Q: The target is a VOC family protein from Micrococcales: MRLGMITLDTLDPAPVAAWWAELLGGALNDVGGTGEFLVLSGAIPGINLGFAKVPDPTPGKNLIHLDFDLEAGEEREALLNSVRAAGAEHQAHHEFPGIQWDVFTDPFGTVFCIGDAHD

The starting binder is an antibody Fv: VH: QVQLVQSGAEVKKPGASVKVSCKASGYTSTYLQIHWVRQAPGQGLEWMGRISLRFGITKYAPRLQDRVTMTRDTSTSTVYMELSSLRSEDTAVYYCARWWDLDAEDYWGQGTTVTVSS VL: DVVMTQSPLSLPVTLGQPASISCKSSQSLVDGFDFTHLHWFQQRPGQSPRRLIYKVSNRDSGVPDRFSGSGSGTDFTLKISRVEAEDVGVYYCMQLLDGHYTFGQGTRLEIK

Folding the sequences together gives this model.
């Protein structure tokens, strides 16, 4: 058994999926052609990112969140500024010896993290 | 009406670098990933990579990742493709393009001829 | 790497007759939810390319309905029901897999 997809619940999949597709790349697929379930493939190696229309998404901080690291050669502050300018809200910065990350909420309420590139 | 307008033709020597610009205008979509595609004389199309105008995030073709750099300037809606350590085989027409998986629209720049001569 | 192989590479066609172009991938293009990211592009002489078909069978805006796409797995086909003079050019298939795009080598369509 392997992890195939992580799905985000939302009132409206299209704008959520587009925001993530522009951030991560990959291709969006409309399952069943109704706009109610969108799948982002090829953005995260080996895993799809799903966006499912639900009438009442769970409020508050998501119980599970995605932790992304910078790629080699990406400038941290420039990326964080771009993410903020695109409507994500910066929540916190955490730093310990040899590790740091920043916590964001996307424009639609999903919490995620951006850490440093790993050597 | 959406337009992608590229910088003019360039002539370079082997070992130099070239930087081609692509300015986007007239768009109403929030999704703006710009792809770079090149075509050597008499040859087919080769995808070089893409850049998000909103985020500056890039993905490069593995063959070119050591020599290609893509950047953007959100204030001018312009993306740039820089290819370093030029070789004669890099002589090509370089296109910028936008396509999206969930709409029926694509837009292409006019092409920029880069000639690398020894 | 995925290799995209087109056939024929040269396709002379009589005006008003049908044309068919094959594109084969070295591995299945179906992702984990049975989606196929296979696209078709046209390049007329002296012009920039344009997309004709996205995701196997969906026509782009302004593309005439004489163009159609089909296929699955590794085998894909672009058809032109009646070739017109404006259809002269080179046709490319393109795939997306694992974040990378790959073009086929192209098929030159000519009026004989």
């Amino acid at each position: 058994m392997r992890l195939g997809m992580i799905t985000l619940d939302t009132l409206d999949p299209a704008p959520v999926a587009a925001w993530w597709a522009e951030l991560l790349g990959g291709a969006l697929n409309d399952v069943g052609g109704t706009g109610e379930f969108l799948v982002l493939s090829g953005a995260i190696p080996g895993i799809n990112l799903g966006f499912a229309k639900v009438p009442d998404p769970t409020p508050g901080k998501n119980l599970i969140h995605l932790d992304f690291d910078l790629e080699a050669g990406e400038e941290r502050e420039a990326l964080l500024n771009s993410v903020r300018a695109a409507g994500a809200e910066h929540q916190a910065h955490h730093e310990f010896p040899g590790i740091q990350w920043d916590v964001f909420t996307d424009p639609f309420g999903t919490v995620f993290c951006i850490g440093d590139a790993h050597d | 009406q959406v337009q992608l307008v590229q910088s003019g033709a360039e002539v370079k020597k082997p070992g130099a670098s070239v930087k081609v610009s692509c300015k986007a205008s007239g768009y109403t979509s929030t999704y703006l990933q710009i792809h770079w595609v090149r075509q050597a004389p008499g040859q087919g199309l080769e995808w070089m990579g893409r850049i998000s105008l909103r985020f500056g995030i890039t993905k490069y073709a593995p063959r070119l990742q050591d020599r290609v750099t893509m950047t953007r300037d959100t204030s001018t809606s312009t993306v740039y493709m820089e290819l370093s350590s030029l070789r004669s085989e890099d002589t090509a027409v370089y296109y910028c393009a936008r396509w999206w998986d969930l709409d029926a629209e694509d837009y292409w720049g006019q092409g920029t001829t880069v000639t690398v001569s020894s | 790497d995925v290799v995209m192989t087109q056939s024929p590479l040269s396709l002379p066609v009589t005006l008003g007759q049908p044309a068919s172009i094959s594109c084969k991938s070295s591995q299945s293009l179906v992702d984990g939810f049975d989606f196929t990211h296979l696209h078709w592009f046209q390049q007329r002489p002296g012009q920039s390319p344009r997309r004709l078909i996205y995701k196997v069978s969906n026509r782009d805006s302004g593309v005439p309905d004489r163009f159609s796409g089909s296929g699955s797995g590794t085998d894909f086909t672009l058809k032109i029901s009646r070739v017109e003079a404006e259809d002269v050019g080179v046709y490319y298939c393109m795939q997306l897999l694992d974040g990378h795009y790959t073009f086929g080598q192209g098929t030159r369509l000519e009026i004989k």

How does it sit?

A: All structures and binding outcomes here are computed, not measured. Antibody residues carry HC or LC for heavy or light chain, unprefixed residues are the target's, and numbering is sequential along each chain. HC CDR-H2 covers the helix bearing Glu22 and fills a hydrophobic patch around Trp19, Leu23 and Ala86. HC CDR-H3 lies against the strand at Leu28, while the LC loops reach Val39, Ser41 and Gly42.

Q: The opening round tries HC Q33Y, HC F55K and LC F35Y. HC Gln33 hydrogen-bonds to Ala21's backbone, HC Phe55 fills that patch, and LC Phe35 rests on Asn29, Val31 and Val39. With only these swaps, would binding remain the same?

A: No, it is predicted to decrease sharply. No reliable pose emerges. Burying a lysine's charge among hydrophobic side chains is a plausible cost, though the new tyrosines may contribute.

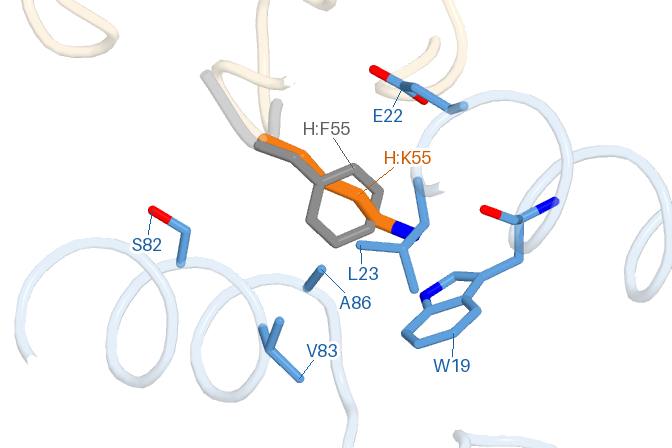
HC F55K, old side chain gray and new orange, with target Trp19, Leu23 and Ala86 in blue. The close-ups each come from a single predicted structure, whose polar contacts are dashed; the text follows the consensus of the predictions, so the two can differ.

Q: HC Ser52 hydrogen-bonds to Glu22, HC Phe55 occupies the patch, and HC Ile57 touches Leu79. Does a variant with HC S52Y, HC F55E and HC I57E hold on more tightly?

A: Seemingly not; its predicted grip loosens greatly, and its placement is uncertain. Tyrosine may crowd the serine's small space, and the glutamates would bring negative charge to nonpolar surface near Glu22.

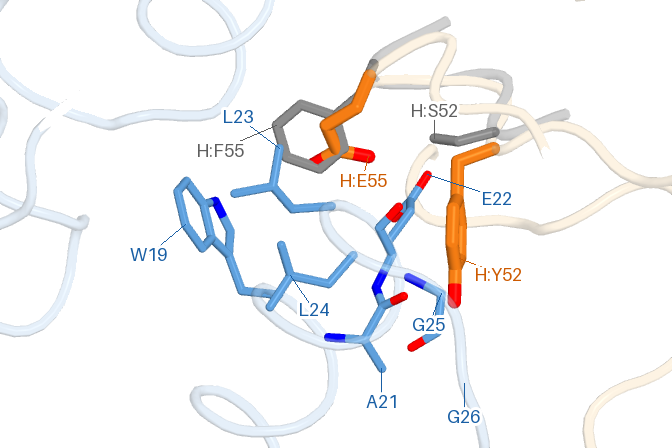
HC F55E and HC S52Y, overlaid on the earlier pose, near target Trp19, Glu22 and Leu23.

Q: HC Trp100 lies against Ala18, Ala21 and Leu28, and HC Phe55 against the patch. Tell me what HC F55Y with HC W100F does to affinity.

A: Lowers it, by prediction, leaving no trustworthy contacts to read. Both swaps keep an aromatic ring, but tyrosine's hydroxyl may suit the patch poorly. The smaller ring at HC 100 could also matter.

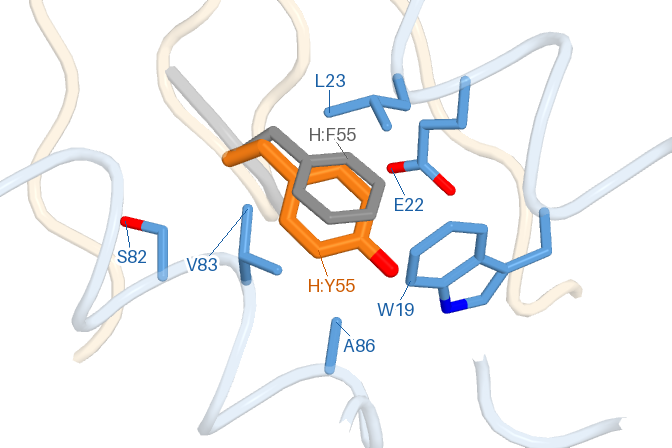
HC F55Y, overlaid on the earlier pose, near target Trp19, Leu23 and Val83.

Q: HC Asp101 touches Ala27, and both it and LC Lys55 hydrogen-bond to Leu28's backbone. Is HC D101K with LC K55Y bad news for binding?

A: Yes, very bad news in the prediction, with no dependable pose. Backbone hydrogen bonds need matching partners at the proper distance. Turning an acceptor into a donor, and a flexible amine into a bulky ring, probably spoils that match.

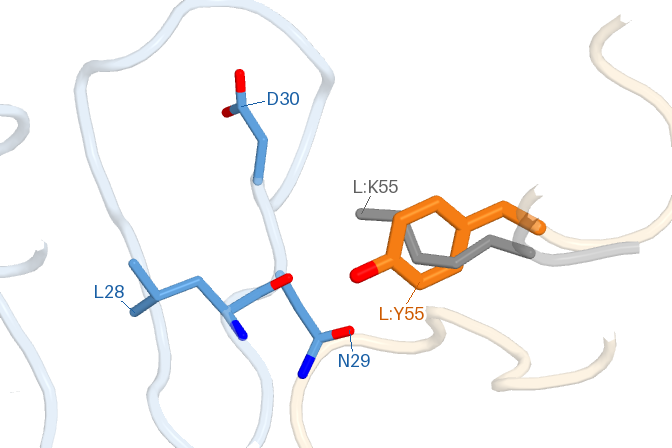
LC K55Y, overlaid on the earlier pose, beside target Leu28, Asn29 and Asp30.

Q: HC Tyr31 rests on Ala21 and Glu22, HC Arg50 hydrogen-bonds to Leu24's backbone, and HC Leu102 touches Leu28. Summarise the consequence of HC Y31S, HC R50S and HC L102T.

A: Reduced predicted binding. The new arrangement is unclear, but all the side chains shrink. Serine probably cannot reach the backbone as arginine does, and threonine offers Leu28 less nonpolar surface.

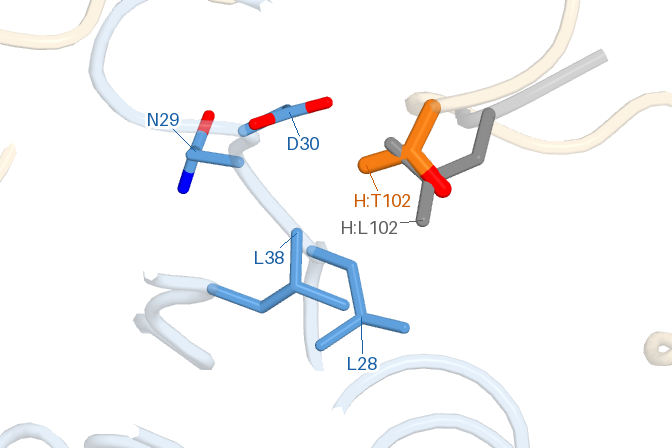
HC L102T beside target Leu28, Asn29 and Leu38.

Q: HC Arg54 forms a salt bridge with Glu22 and touches Ala86, while LC Gly32 grazes Asn48. Rank HC R54G plus LC G32E against the working design, still the starting one.

A: The working design is predicted to bind more strongly. The variant cannot be placed with confidence. Glycine cannot make the salt bridge, a likely cost, although the added glutamate may share the blame.

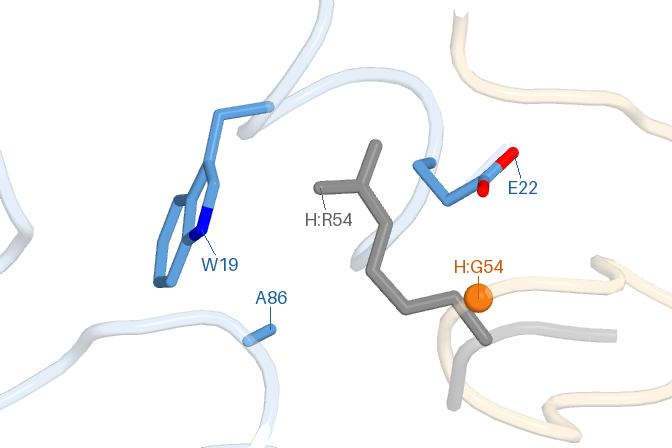
HC R54G with target Trp19, Glu22 and Ala86.

Q: HC Gln33 bonds to Ala21's backbone, and HC Phe55 spans the patch. If HC Q33T and HC F55I were the only differences, would binding remain the same?

A: Yes, it is expected to stay about the same, so neither is kept. HC Thr33 only brushes Glu22, while HC Ile55 retains Glu22, Leu23 and Ala86. New packing of HC Ile57 on Leu23 and HC Leu102 on Asn29 may offset the losses. The patch apparently does not require a ring.

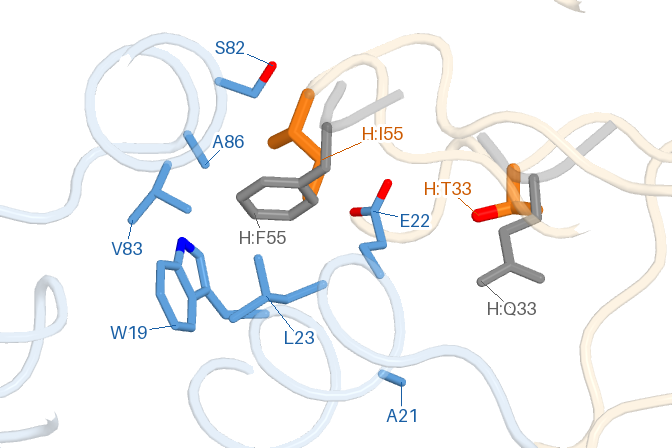
HC F55I and HC Q33T with target Ala21, Glu22, Leu23 and Ala86.

Q: HC Tyr31 leans on Ala21 and Glu22, and HC Ile57 on Leu79. Does the variant with HC Y31N and HC I57V hold on more tightly?

A: Seemingly yes, as modelled, and it becomes the working design. HC Asn31 touches Glu22, and HC Val57 skims Leu23, Glu74 and Leu79. HC Ser52 trades a hydrogen bond to Glu22 for packing. These lighter contacts do not explain the gain.

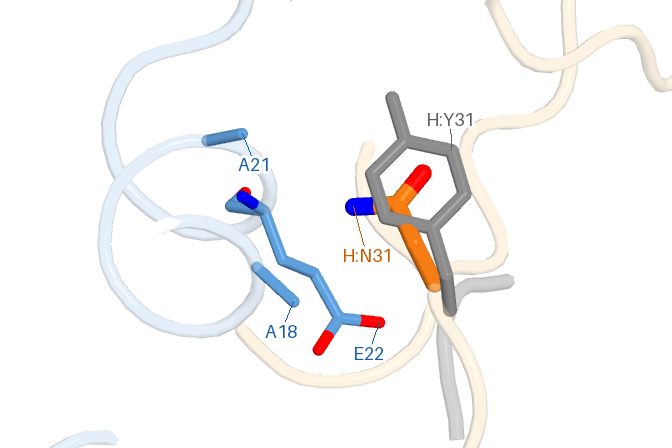
HC Y31N beside target Ala18, Ala21 and Glu22.

Q: HC Phe55 sits in the patch, LC Gly32 grazes Asn48, and LC Phe33 touches Met5 and Val39. What do HC F55M, LC G32N and LC F33Q do to affinity?

A: They raise predicted affinity, and all carry forward. HC Met55 covers Trp19, Glu22, Leu23 and Ala86, and its backbone hydrogen-bonds to Ser82. LC Asn32 bonds to Gly46's backbone, while LC Gln33 keeps Met5 and bonds to Asn48. Flexible hydrophobic packing and new polar partners may both help, but their shares cannot be separated.

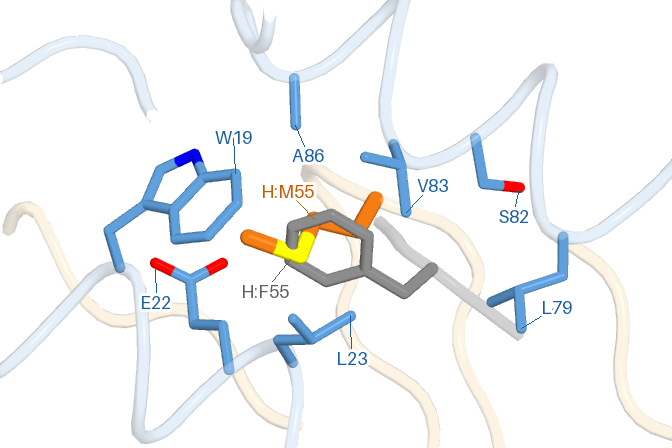
HC F55M among target Trp19, Leu23, Ser82 and Ala86.

Q: HC Val57 now touches Leu23, LC Phe35 covers Asn29, Val31 and Val39, and LC Gly99 pairs backbone to backbone with Gly42. Are HC V57Y, LC F35V and LC G99L bad news?

A: Yes, computed binding falls steeply, and no clear pose remains. Tyrosine and leucine may crowd places where smaller residues approach closely, while valine gives up the ring's broad surface.

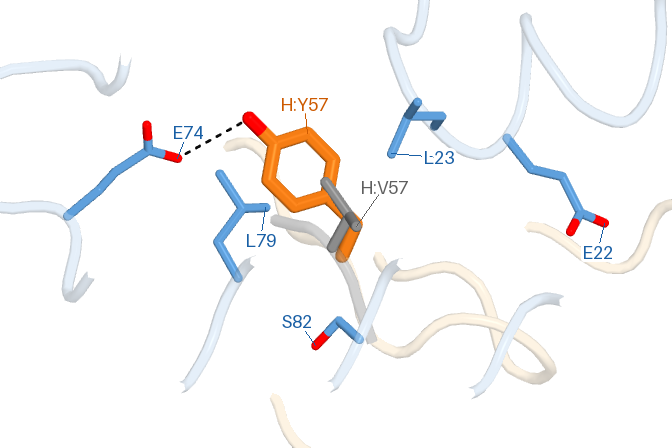
HC V57Y near target Leu23, Glu74 and Leu79.

Q: HC Ser52 hydrogen-bonds to Glu22, and HC Val57 meets Leu23. Sum up the effect of HC S52R with HC V57I.

A: Greatly reduced binding is predicted, with the contacts unresolved. Isoleucine merely restores the starting residue, so arginine is the likelier culprit. Like the earlier tyrosine, it may be too large at HC 52.

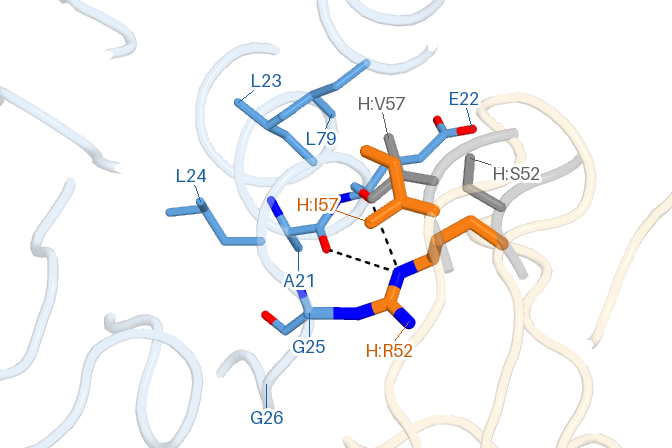
HC S52R and HC V57I near target Glu22, Leu23 and Leu79.

Q: HC Arg50 now bonds to Glu22's backbone, and HC Met55 fills the patch. Which binds more strongly, HC R50N plus HC M55K or the working design?

A: The working design, by a wide predicted margin. The variant's pose is uncertain. Asparagine may fall short of the backbone, and lysine, though shaped much like methionine, again brings charge to the patch.

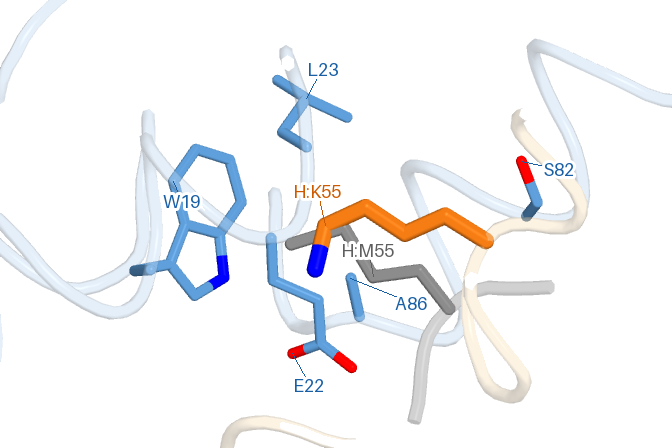
HC M55K among target Trp19, Leu23 and Ala86.

Q: Take HC R50K, HC M55D and LC D31E. HC Arg50 holds Glu22's backbone, HC Met55 the patch, and LC Asp31 hydrogen-bonds to Ser41 and Asn48. Would binding stay the same?

A: No, a large decrease is predicted, without a credible pose. Aspartate is costly to strip of water and may repel Glu22. The other swaps preserve charge but could disturb hydrogen-bond geometry.

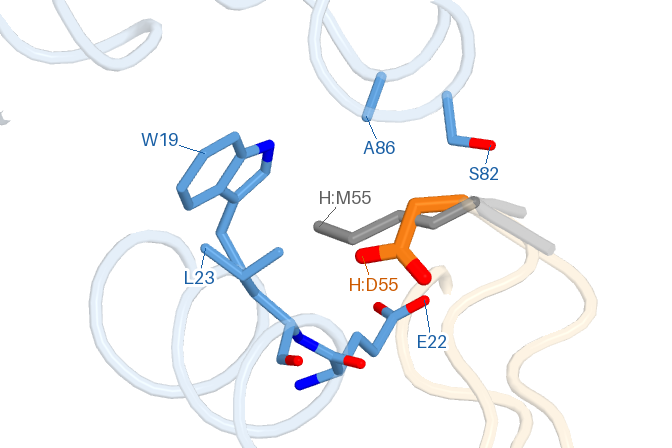
HC M55D, overlaid on the earlier pose, near target Trp19, Glu22 and Leu23.

Q: HC Asn31 brushes Ala18 and Glu22, HC Met55 occupies the patch, and HC Lys59 forms a salt bridge with Glu71. Do HC N31H, HC M55R and HC K59S tighten the hold?

A: Seemingly not; the modelled grip is far looser, and the placement unreliable. Serine cannot keep the salt bridge, and arginine fits the pattern of charge at HC 55 accompanying large losses.

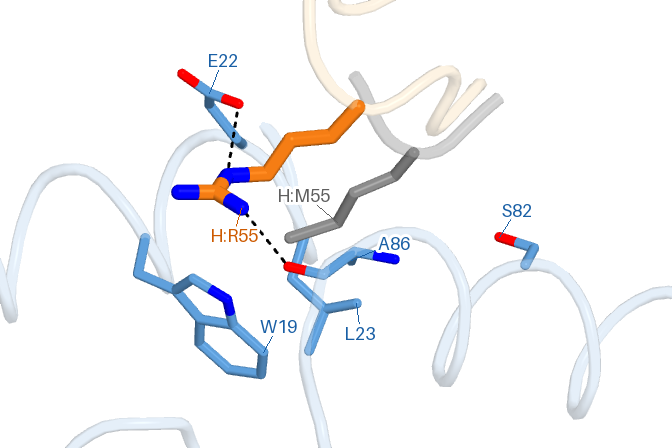
HC M55R with target Trp19, Glu22 and Ala86.

Q: HC Trp100 now rests on Leu28, while LC His37 touches Ala27 and hydrogen-bonds to Asn29 and Ser41. Tell me what HC W100D with LC H37N does to affinity.

A: Raises it greatly, by prediction, and both join the working design. HC Asp100 makes no lasting target contact, and LC Asn37 keeps the Ser41 bond. Elsewhere, HC Gln33 gains packing on Gly25 and a bond to Gly26's backbone, and HC Arg50 bonds to Leu23's backbone. HC Asp101 lets go of Ala27, and LC Asp31 loses its Ser41 bond. Smaller side chains may let the antibody settle against the helix end, though neither swap is tested alone.

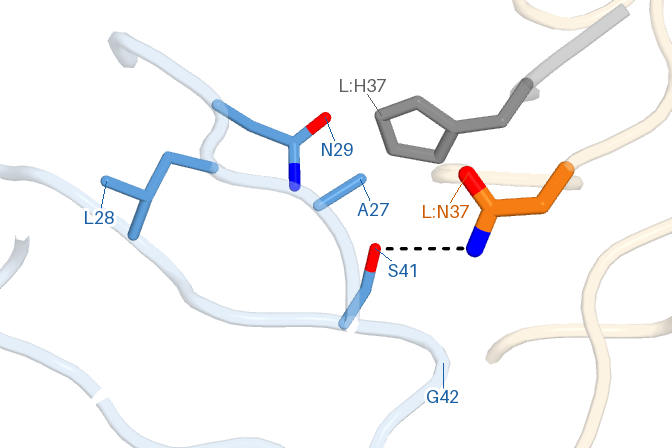
LC H37N near target Ala27, Asn29 and Ser41.

Q: HC Arg54 lies on Trp19 and pairs with Glu22's charge, HC Met55 fills the patch, and HC Leu102 touches Leu28, Asn29 and Asp30. Are HC R54K, HC M55I and HC L102W bad news?

A: Yes, predicted binding weakens, so they are dropped. HC Lys54 touches Glu22 without the salt bridge, and neither it nor HC Ile55 reaches Trp19. HC Trp102 meets Leu28 and Leu38, and the recently gained bonds to Leu23 and Gly26 disappear. Any of these changes could contribute.

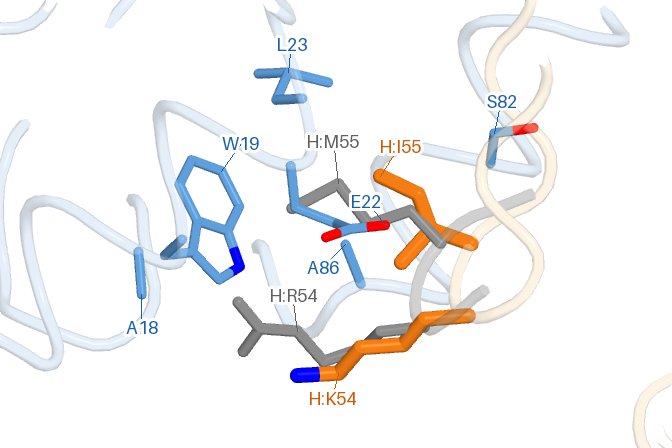
HC M55I and HC R54K with target Trp19, Glu22 and Leu23.

Q: Which design comes out best overall?

A: The one carrying HC Y31N, HC F55M, HC I57V, HC W100D, LC G32N, LC F33Q and LC H37N. It has a confidently modelled interface and is predicted to bind far better than the start.

Its sequence is: VH: QVQLVQSGAEVKKPGASVKVSCKASGYTSTNLQIHWVRQAPGQGLEWMGRISLRMGVTKYAPRLQDRVTMTRDTSTSTVYMELSSLRSEDTAVYYCARWDDLDAEDYWGQGTTVTVSS VL: DVVMTQSPLSLPVTLGQPASISCKSSQSLVDNQDFTNLHWFQQRPGQSPRRLIYKVSNRDSGVPDRFSGSGSGTDFTLKISRVEAEDVGVYYCMQLLDGHYTFGQGTRLEIK

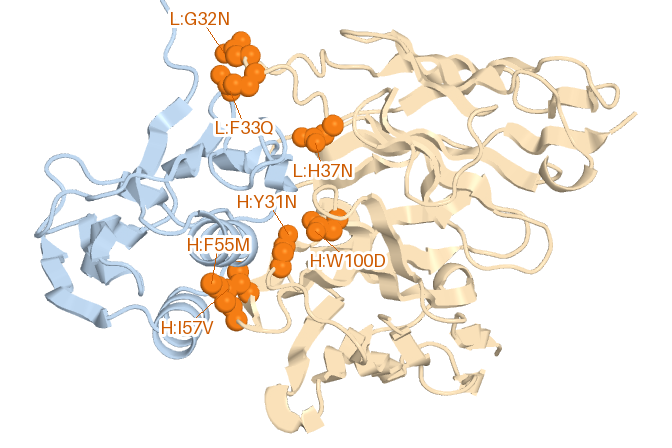
The final complex, target pale blue and binder pale orange, with side chains changed from the start as orange spheres.

Q: What does this target want from a binder?

A: The predictions favor an uncharged, hydrophobic side chain at HC 55, with methionine in the best design. Around it they favor a small hydrogen-bonding serine at HC 52 and an arginine at HC 54 for Glu22, a compact valine at HC 57, and a lysine at HC 59 for Glu71. HC Gln33 and HC Arg50 supply long hydrogen-bond donors for the backbone at the helix end.

Along the strands and loops, they favor packing from HC Leu102 and LC Phe35, polar partners for Asn48 at LC 31 and LC 33, LC Lys55 for Ser41's neighbour across the interface, Asn29, and LC Gly99 close to Gly42. The largest predicted gain pairs HC Asp100 with LC Asn37, so bigger side chains need not do better.

They disfavor charge at HC 55, bulk at HC 52, shortening HC Arg50 and giving up the salt bridges. Because every round combines swaps, each of these preferences remains an inference.